# Side-chain replacements in a minibinder against a Bacillaceae DUF3243 protein

Target, a DUF3243 domain-containing protein: MSILDNWDQWKDFLGDRLEATDEKGVGEGAISEMAYRLGNYLANEVEPKNAEEQILKDLWTVADEKEQHTIAHLMMKYVKNK

Starting binder, 94 residues: HHHHEEREREKREAIEAVREERRFMNREFRKVDLSPEQRRRAERLARRRYERIIEIVREMHEEGGPVEPDAVGIAVGLFSKPLFQRILAEVLNQ

Here is the predicted structure of the unmutated complex.
């Protein structure tokens, strides 16, 4: 079973990678800026296929640029939690 | 000189980080019960989408934005699940 089919496994996988990146001193600002660009790509060029993707797209679409960076930051915070 | 070479190396490493993410996604497709044709199509769709992401990295680099390879890898990873699920939906619904 793919880890990309399971929320908890996906969250743990990303959290482990993010923790390893923090040890290298990579700034959250760099991650957030790239995530902002990718969020725009997904919102504009990739059609959502489930409720989770649709909710994320809808939040992203109503957000301004500062709020979009905040969403990216919250995603990072979420995967680091626990 | 050093700044130009360092910026170019960072860009190349960031692009490689995106390609590593694509390879990871292809490994995850192998865990799904797909026909050989469905798997080949999933890999083609992944290549197309990850090439678009590489273009986004290049655009950000040209604008002077940060393209640290580890940051790029994490950022791409944040969206790996929806990309994987979208590609699967396409190959299973054709």
């Amino acid at each position: 079973m793919s880890i990309l089919d399971n929320w908890d496994q996906w969250k743990d996988f990303l959290g482990d990678r993010l923790e390893a990146t923090d040890e290298k001193g990579v700034g959250e600002g760099a991650i957030s800026e790239m995530a902002y660009r990718l969020g725009n790509y997904l919102a504009n060029e990739v059609e959502p296929k489930n409720a989770e993707e649709q909710i994320l797209k809808d939040l992203w679409t109503v957000a301004d640029e500062k709020e979009q960076h905040t969403i990216a930051h919250l995603m990072m915070k979420y995967v680091k939690n626990k | 000189h050093h700044h130009h070479e360092e910026r170019e190396r960072e860009k190349r490493e960031a692009i490689e980080a995106v390609r590593e993410e694509r390879r990871f996604m292809n490994r995850e497709f192998r865990k799904v019960d797909l026909s050989p044709e469905q798997r080949r199509r999933a890999e083609r769709l992944a290549r197309r989408r990850y090439e678009r992401i590489i273009e986004i990295v290049r655009e950000m680099h040209e604008e002077g934005g940060p393209v640290e390879p580890d940051a790029v890898g994490i950022a791409v990873g944040l969206f790996s699940k929806p990309l994987f699920q979208r590609i699967l939906a396409e190959v299973l619904n054709q």

The site was largely helical. Binder helix 1 covered the target's N-terminus, helix 2 lay along target residues E33 to E45, and helix 3 crossed a hydrophobic patch including target I31, M34, L38 and L42. All structures and effects on binding were computed, and nothing was tested experimentally.

## The hydrophobic patch and its surroundings

The first mutant, A71I with G77I and F79L, underperformed the starting design in silico. Both isoleucines gained contacts, but binder L79 no longer reached target A35, G39 or M75, and binder E21 lost its salt bridge to target R17. The losses may have outweighed the added bulk, although no single replacement could be blamed.

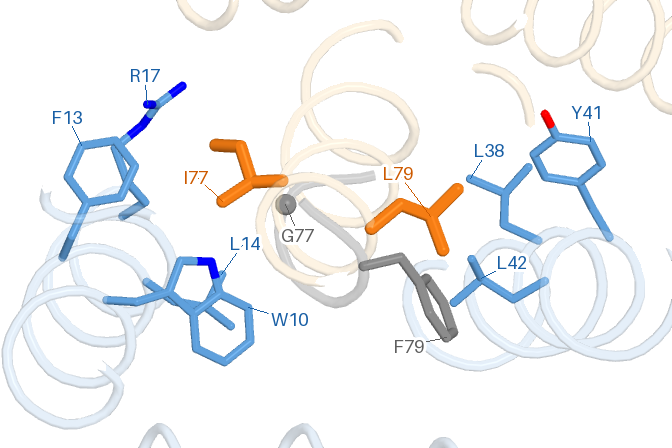
F79L and G77I near target W10, F13, L38 and L42, with old side chains gray, new ones orange and target residues blue. Throughout, dashed lines are the polar contacts of just the one model drawn; a bond that most other predictions lack is treated as absent in the text.

Combining F24Y, A71V and K81E gave a large predicted loss. No reliable pose emerged, leaving the cause uncertain. Binder F24 had rested against target I3, L4 and F13, and binder K81 had hydrogen-bonded to the target's L4 backbone, which glutamate's carboxylate cannot ordinarily do.

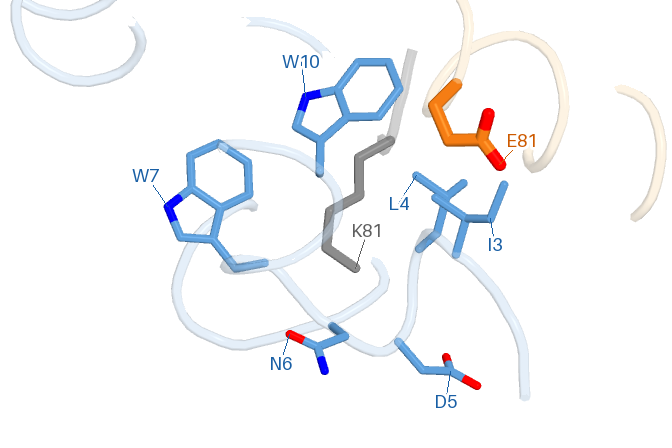
K81E beside target L4, W7 and W10.

A71I alone ranked far worse, again without a dependable pose. The alanine had fitted against target A30 and I31, suggesting limited room. However, the first mutant had accommodated the same isoleucine, so crowding was at most a partial explanation.

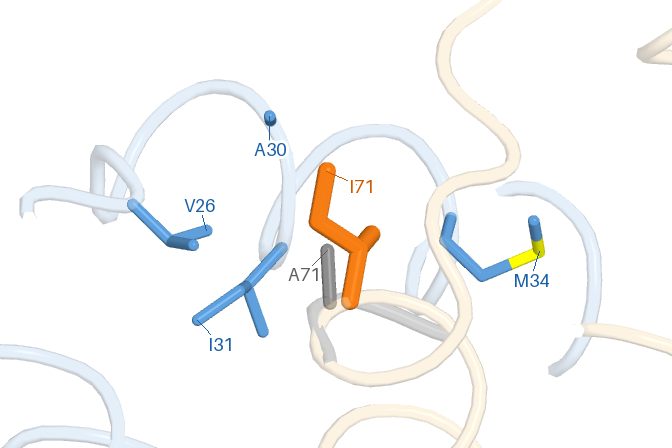
A71I with target V26, A30, I31 and M34.

## Around the target's N-terminus

V32E was predicted to be neutral. This binder loop position had made no persistent contact, and the glutamate came near the similarly charged target D5 at no evident cost.

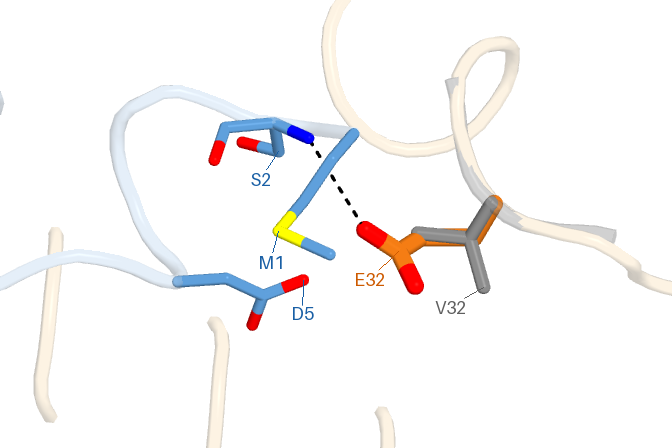
V32E near target M1, S2 and D5.

The mutant carrying E28K, P82A and Q85N was predicted to bind worse. Binder E28 had hydrogen-bonded to target S2 and the I3 backbone, whereas lysine held neither. Binder A82 only grazed target E53, and N85 lost the glutamine's faint contacts. Losing the N-terminal hydrogen bonds was a plausible, though not isolated, cause.

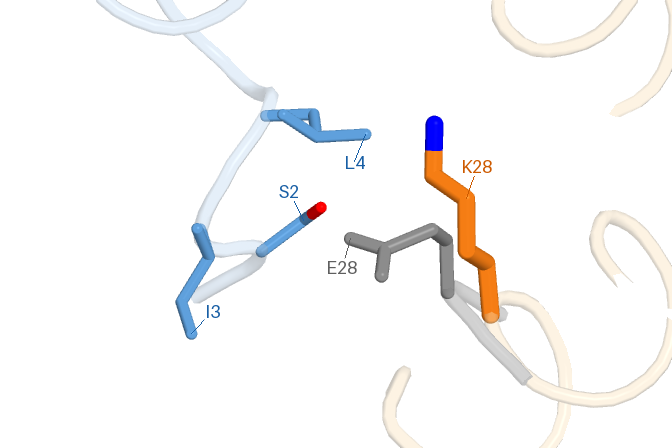
E28K beside target S2, I3 and L4.

## The edges of the interface

E63W was predicted to be deleterious. Tryptophan still lay against target R37 but could not form the glutamate's salt bridge, suggesting that charge pairing mattered more here than contact area.

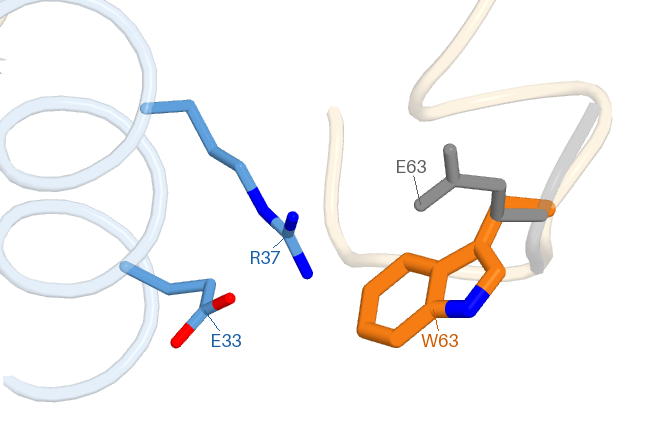
E63W with target E33 and R37.

E21P produced a large predicted loss, and the complex could not be modelled with confidence. Proline removed the charge that had paired with target R17 and, lacking a backbone NH, may also have distorted binder helix 1.

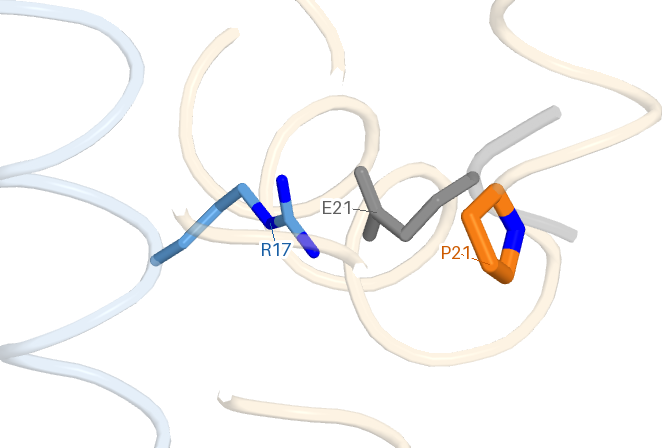
E21P near target R17, with the mutant laid onto the earlier design's pose.

With E28T, the design ranked far worse and had no trustworthy pose. Neither threonine nor the earlier lysine offers a carboxylate, so both results were consistent with a need for glutamate's hydrogen bonds to the target's N-terminus.

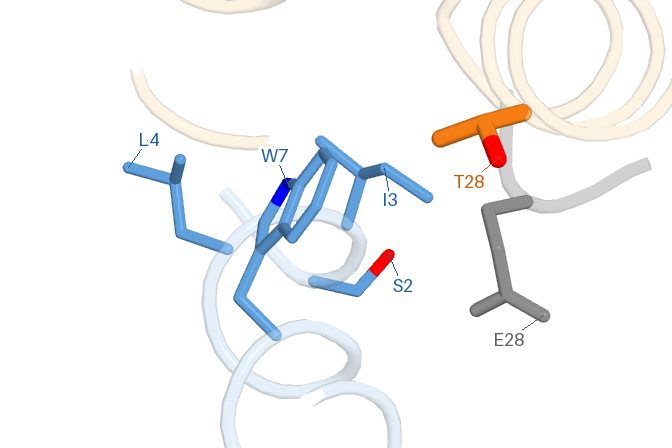
E28T with target S2, I3, L4 and W7.

A89S left the ranking essentially unchanged. Serine gave up the alanine's contact with target K49, while binder Q85 took over from R86 against that lysine. The alanine contact appeared dispensable.

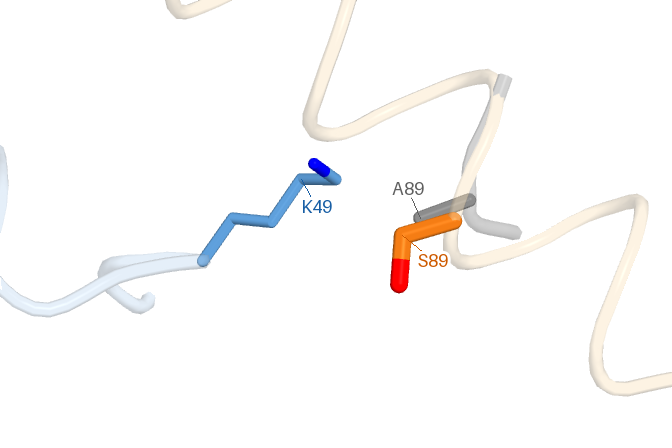
A89S next to target K49.

Together, R52Q, I56T and R86L underperformed in silico. Binder Q52 exchanged a salt bridge with target E45 for a hydrogen bond to target Y41. Binder T56 lost touch with that tyrosine, and L86 kept target V46 but not K49. Any of these losses could have contributed.

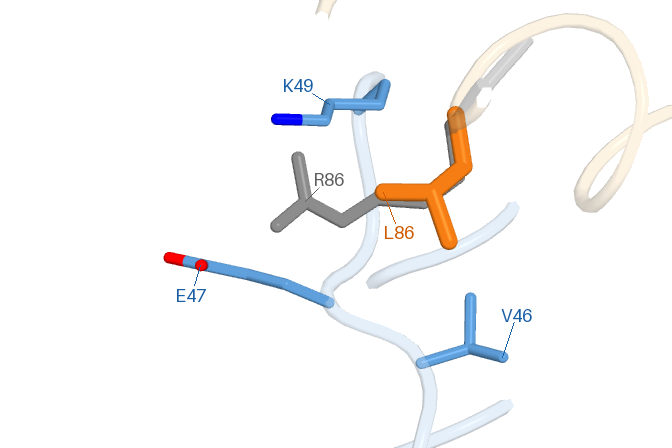
R86L with target V46, E47 and K49.

M60Y made no appreciable predicted difference. Tyrosine covered the same target residues as methionine, E33, M34 and R37, suggesting that either large side chain could serve. The starting design remained the running best.

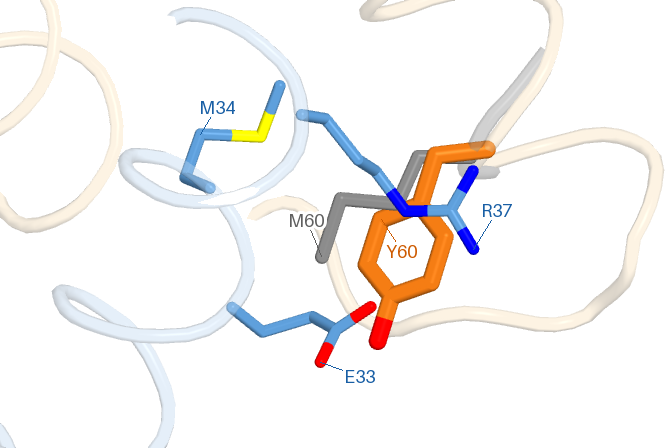
M60Y against target E33, M34 and R37.

## Along binder helix 3

R86N gave a large predicted gain and became the running best. Arginine had leaned on target V46 and K49, whereas asparagine hydrogen-bonded to target E53 and the E47 backbone. Binder E90 also gained a salt bridge to target K49. The short amide, both donor and acceptor, apparently suited this loop and the adjoining helix, and removing a positive charge beside the lysine may have helped.

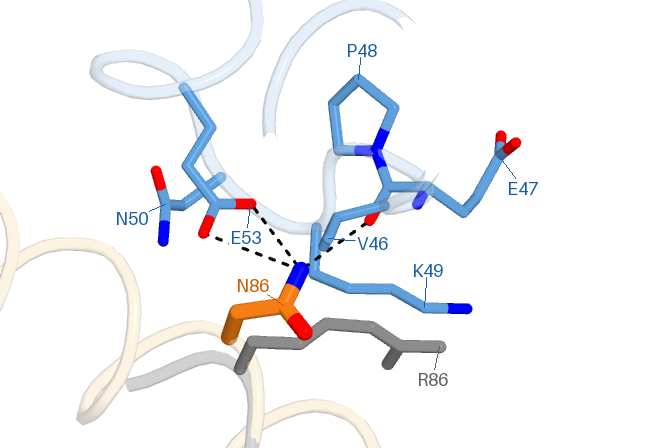
R86N among target V46, E47, K49, N50 and E53.

K81R ranked level with the running best and was not retained. Arginine preserved the hydrogen bond to the target's L4 backbone and the contacts with target W7 and W10, so either long, basic side chain seemed adequate.

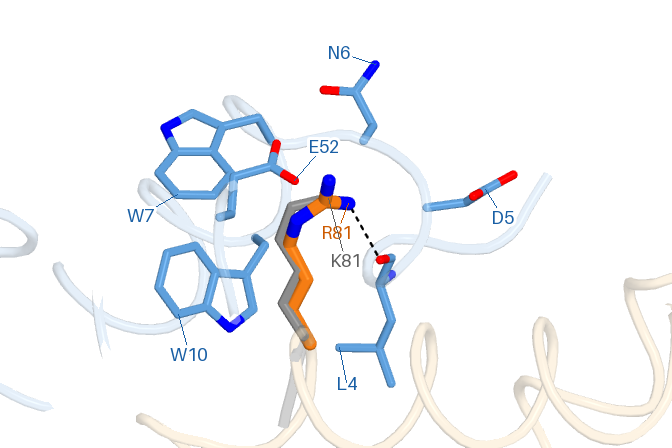
K81R with target L4, W7 and W10.

The combination of D70E, G73S and I74M outperformed the running best in silico, and all three were carried forward. Binder E70 kept the salt bridge to target K24 and also reached V26. Binder S73 added a side-chain hydrogen bond to target R17, and the flexible M74 extended to target L14 while retaining R17, L18 and I31. Each added contact, but their individual contributions were unresolved.

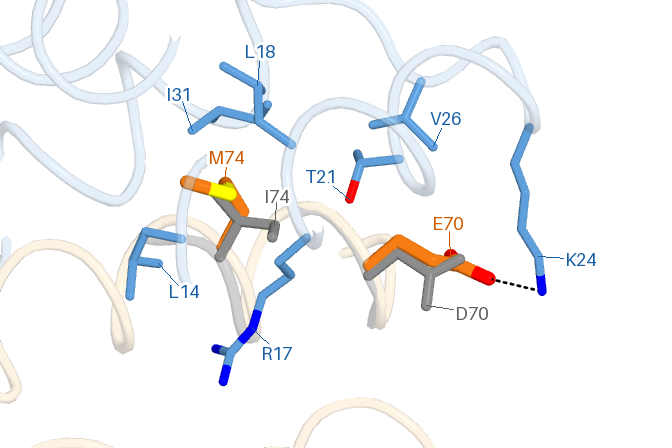
I74M and D70E with target L14, R17, L18, K24, V26 and I31.

F79M, S80E and A89M were jointly predicted to be neutral and were not kept. Like leucine earlier, binder M79 touched target L38, Y41 and L42 but not A35, G39 or M75. Binder E80 lost the hydrogen bond to target W10, while M89 stayed against target K49. The contacts did not clearly explain why these losses were tolerated.

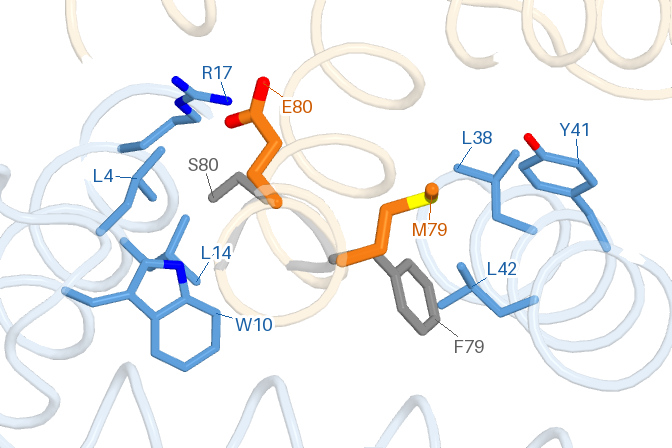
F79M and S80E with target L4, W10, L38, Y41 and L42.

No clear predicted change followed R49M, S73Q and F84N, and the running best stood. Binder M49 shifted from target V46 to Y41, Q73 kept the backbone hydrogen bond to target R17 but not the side-chain one, and N84 largely withdrew from target S2 and L4. New contacts between helix 1 and target I3 may have compensated.

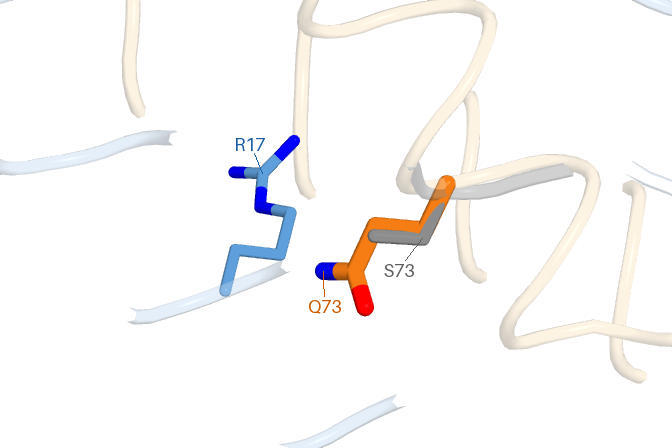
S73Q beside target R17.

The mutant with E70Q, A75E and S80T was predicted to bind far worse. Binder Q70 lost the salt bridge to target K24, and T80 lost the hydrogen bond to target W10. Binder E75 hydrogen-bonded to the target's A35 backbone but placed a carboxylate among target I31, M34 and M76. Burying that charge was a likely penalty, although it was not tested alone.

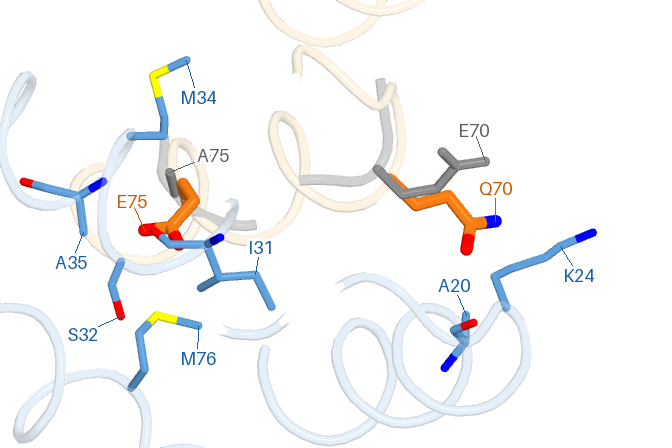
A75E and E70Q with target K24, I31, M34, A35 and M76.

P82V was predicted to be beneficial and was adopted. Proline had only brushed target E53 in the running best, whereas valine settled against it. Valine also restored a backbone NH within helix 3, and either effect may have helped.

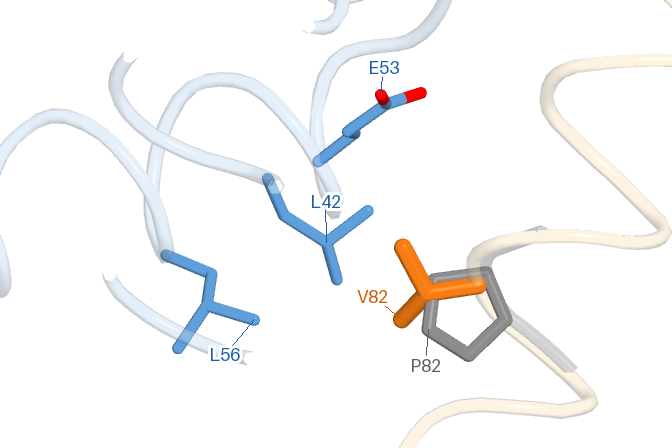
P82V with target L42, E53 and L56.

## The interface as a whole

The best design carried D70E, G73S, I74M, P82V and R86N. It ranked far better than the start, with a confidently predicted interface.

Final binder: HHHHEEREREKREAIEAVREERRFMNREFRKVDLSPEQRRRAERLARRRYERIIEIVREMHEEGGPVEPEAVSMAVGLFSKVLFQNILAEVLNQ

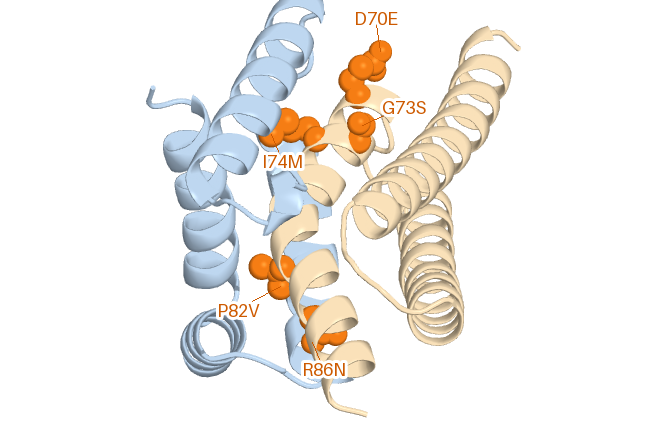
The final complex, with the target pale blue, the binder pale orange and side chains that differ from the start as orange spheres.

The predictions favored a nonpolar center, with binder A71 and A75 against target A30, I31, M34 and A35, M74 reaching target L14 and L18, and F79 against target L38 and L42. Valine was preferred to proline at binder position 82. Binder position 60 accepted methionine or tyrosine, and position 81 accepted lysine or arginine beside the target's tryptophans.

At the rim, the predictions favored matched polar groups. The clearest gain came from binder N86, which bonded to target E53 and the E47 backbone. Glutamates at binder positions 21 and 63 paired with target R17 and R37, and binder E28 held the target's N-terminus. Isoleucine at binder position 71, proline at 21, threonine at 28 and tryptophan at 63 were each disfavored alone. On the weaker evidence of combined replacements, a binder should also avoid acidic residues at positions 75 and 81.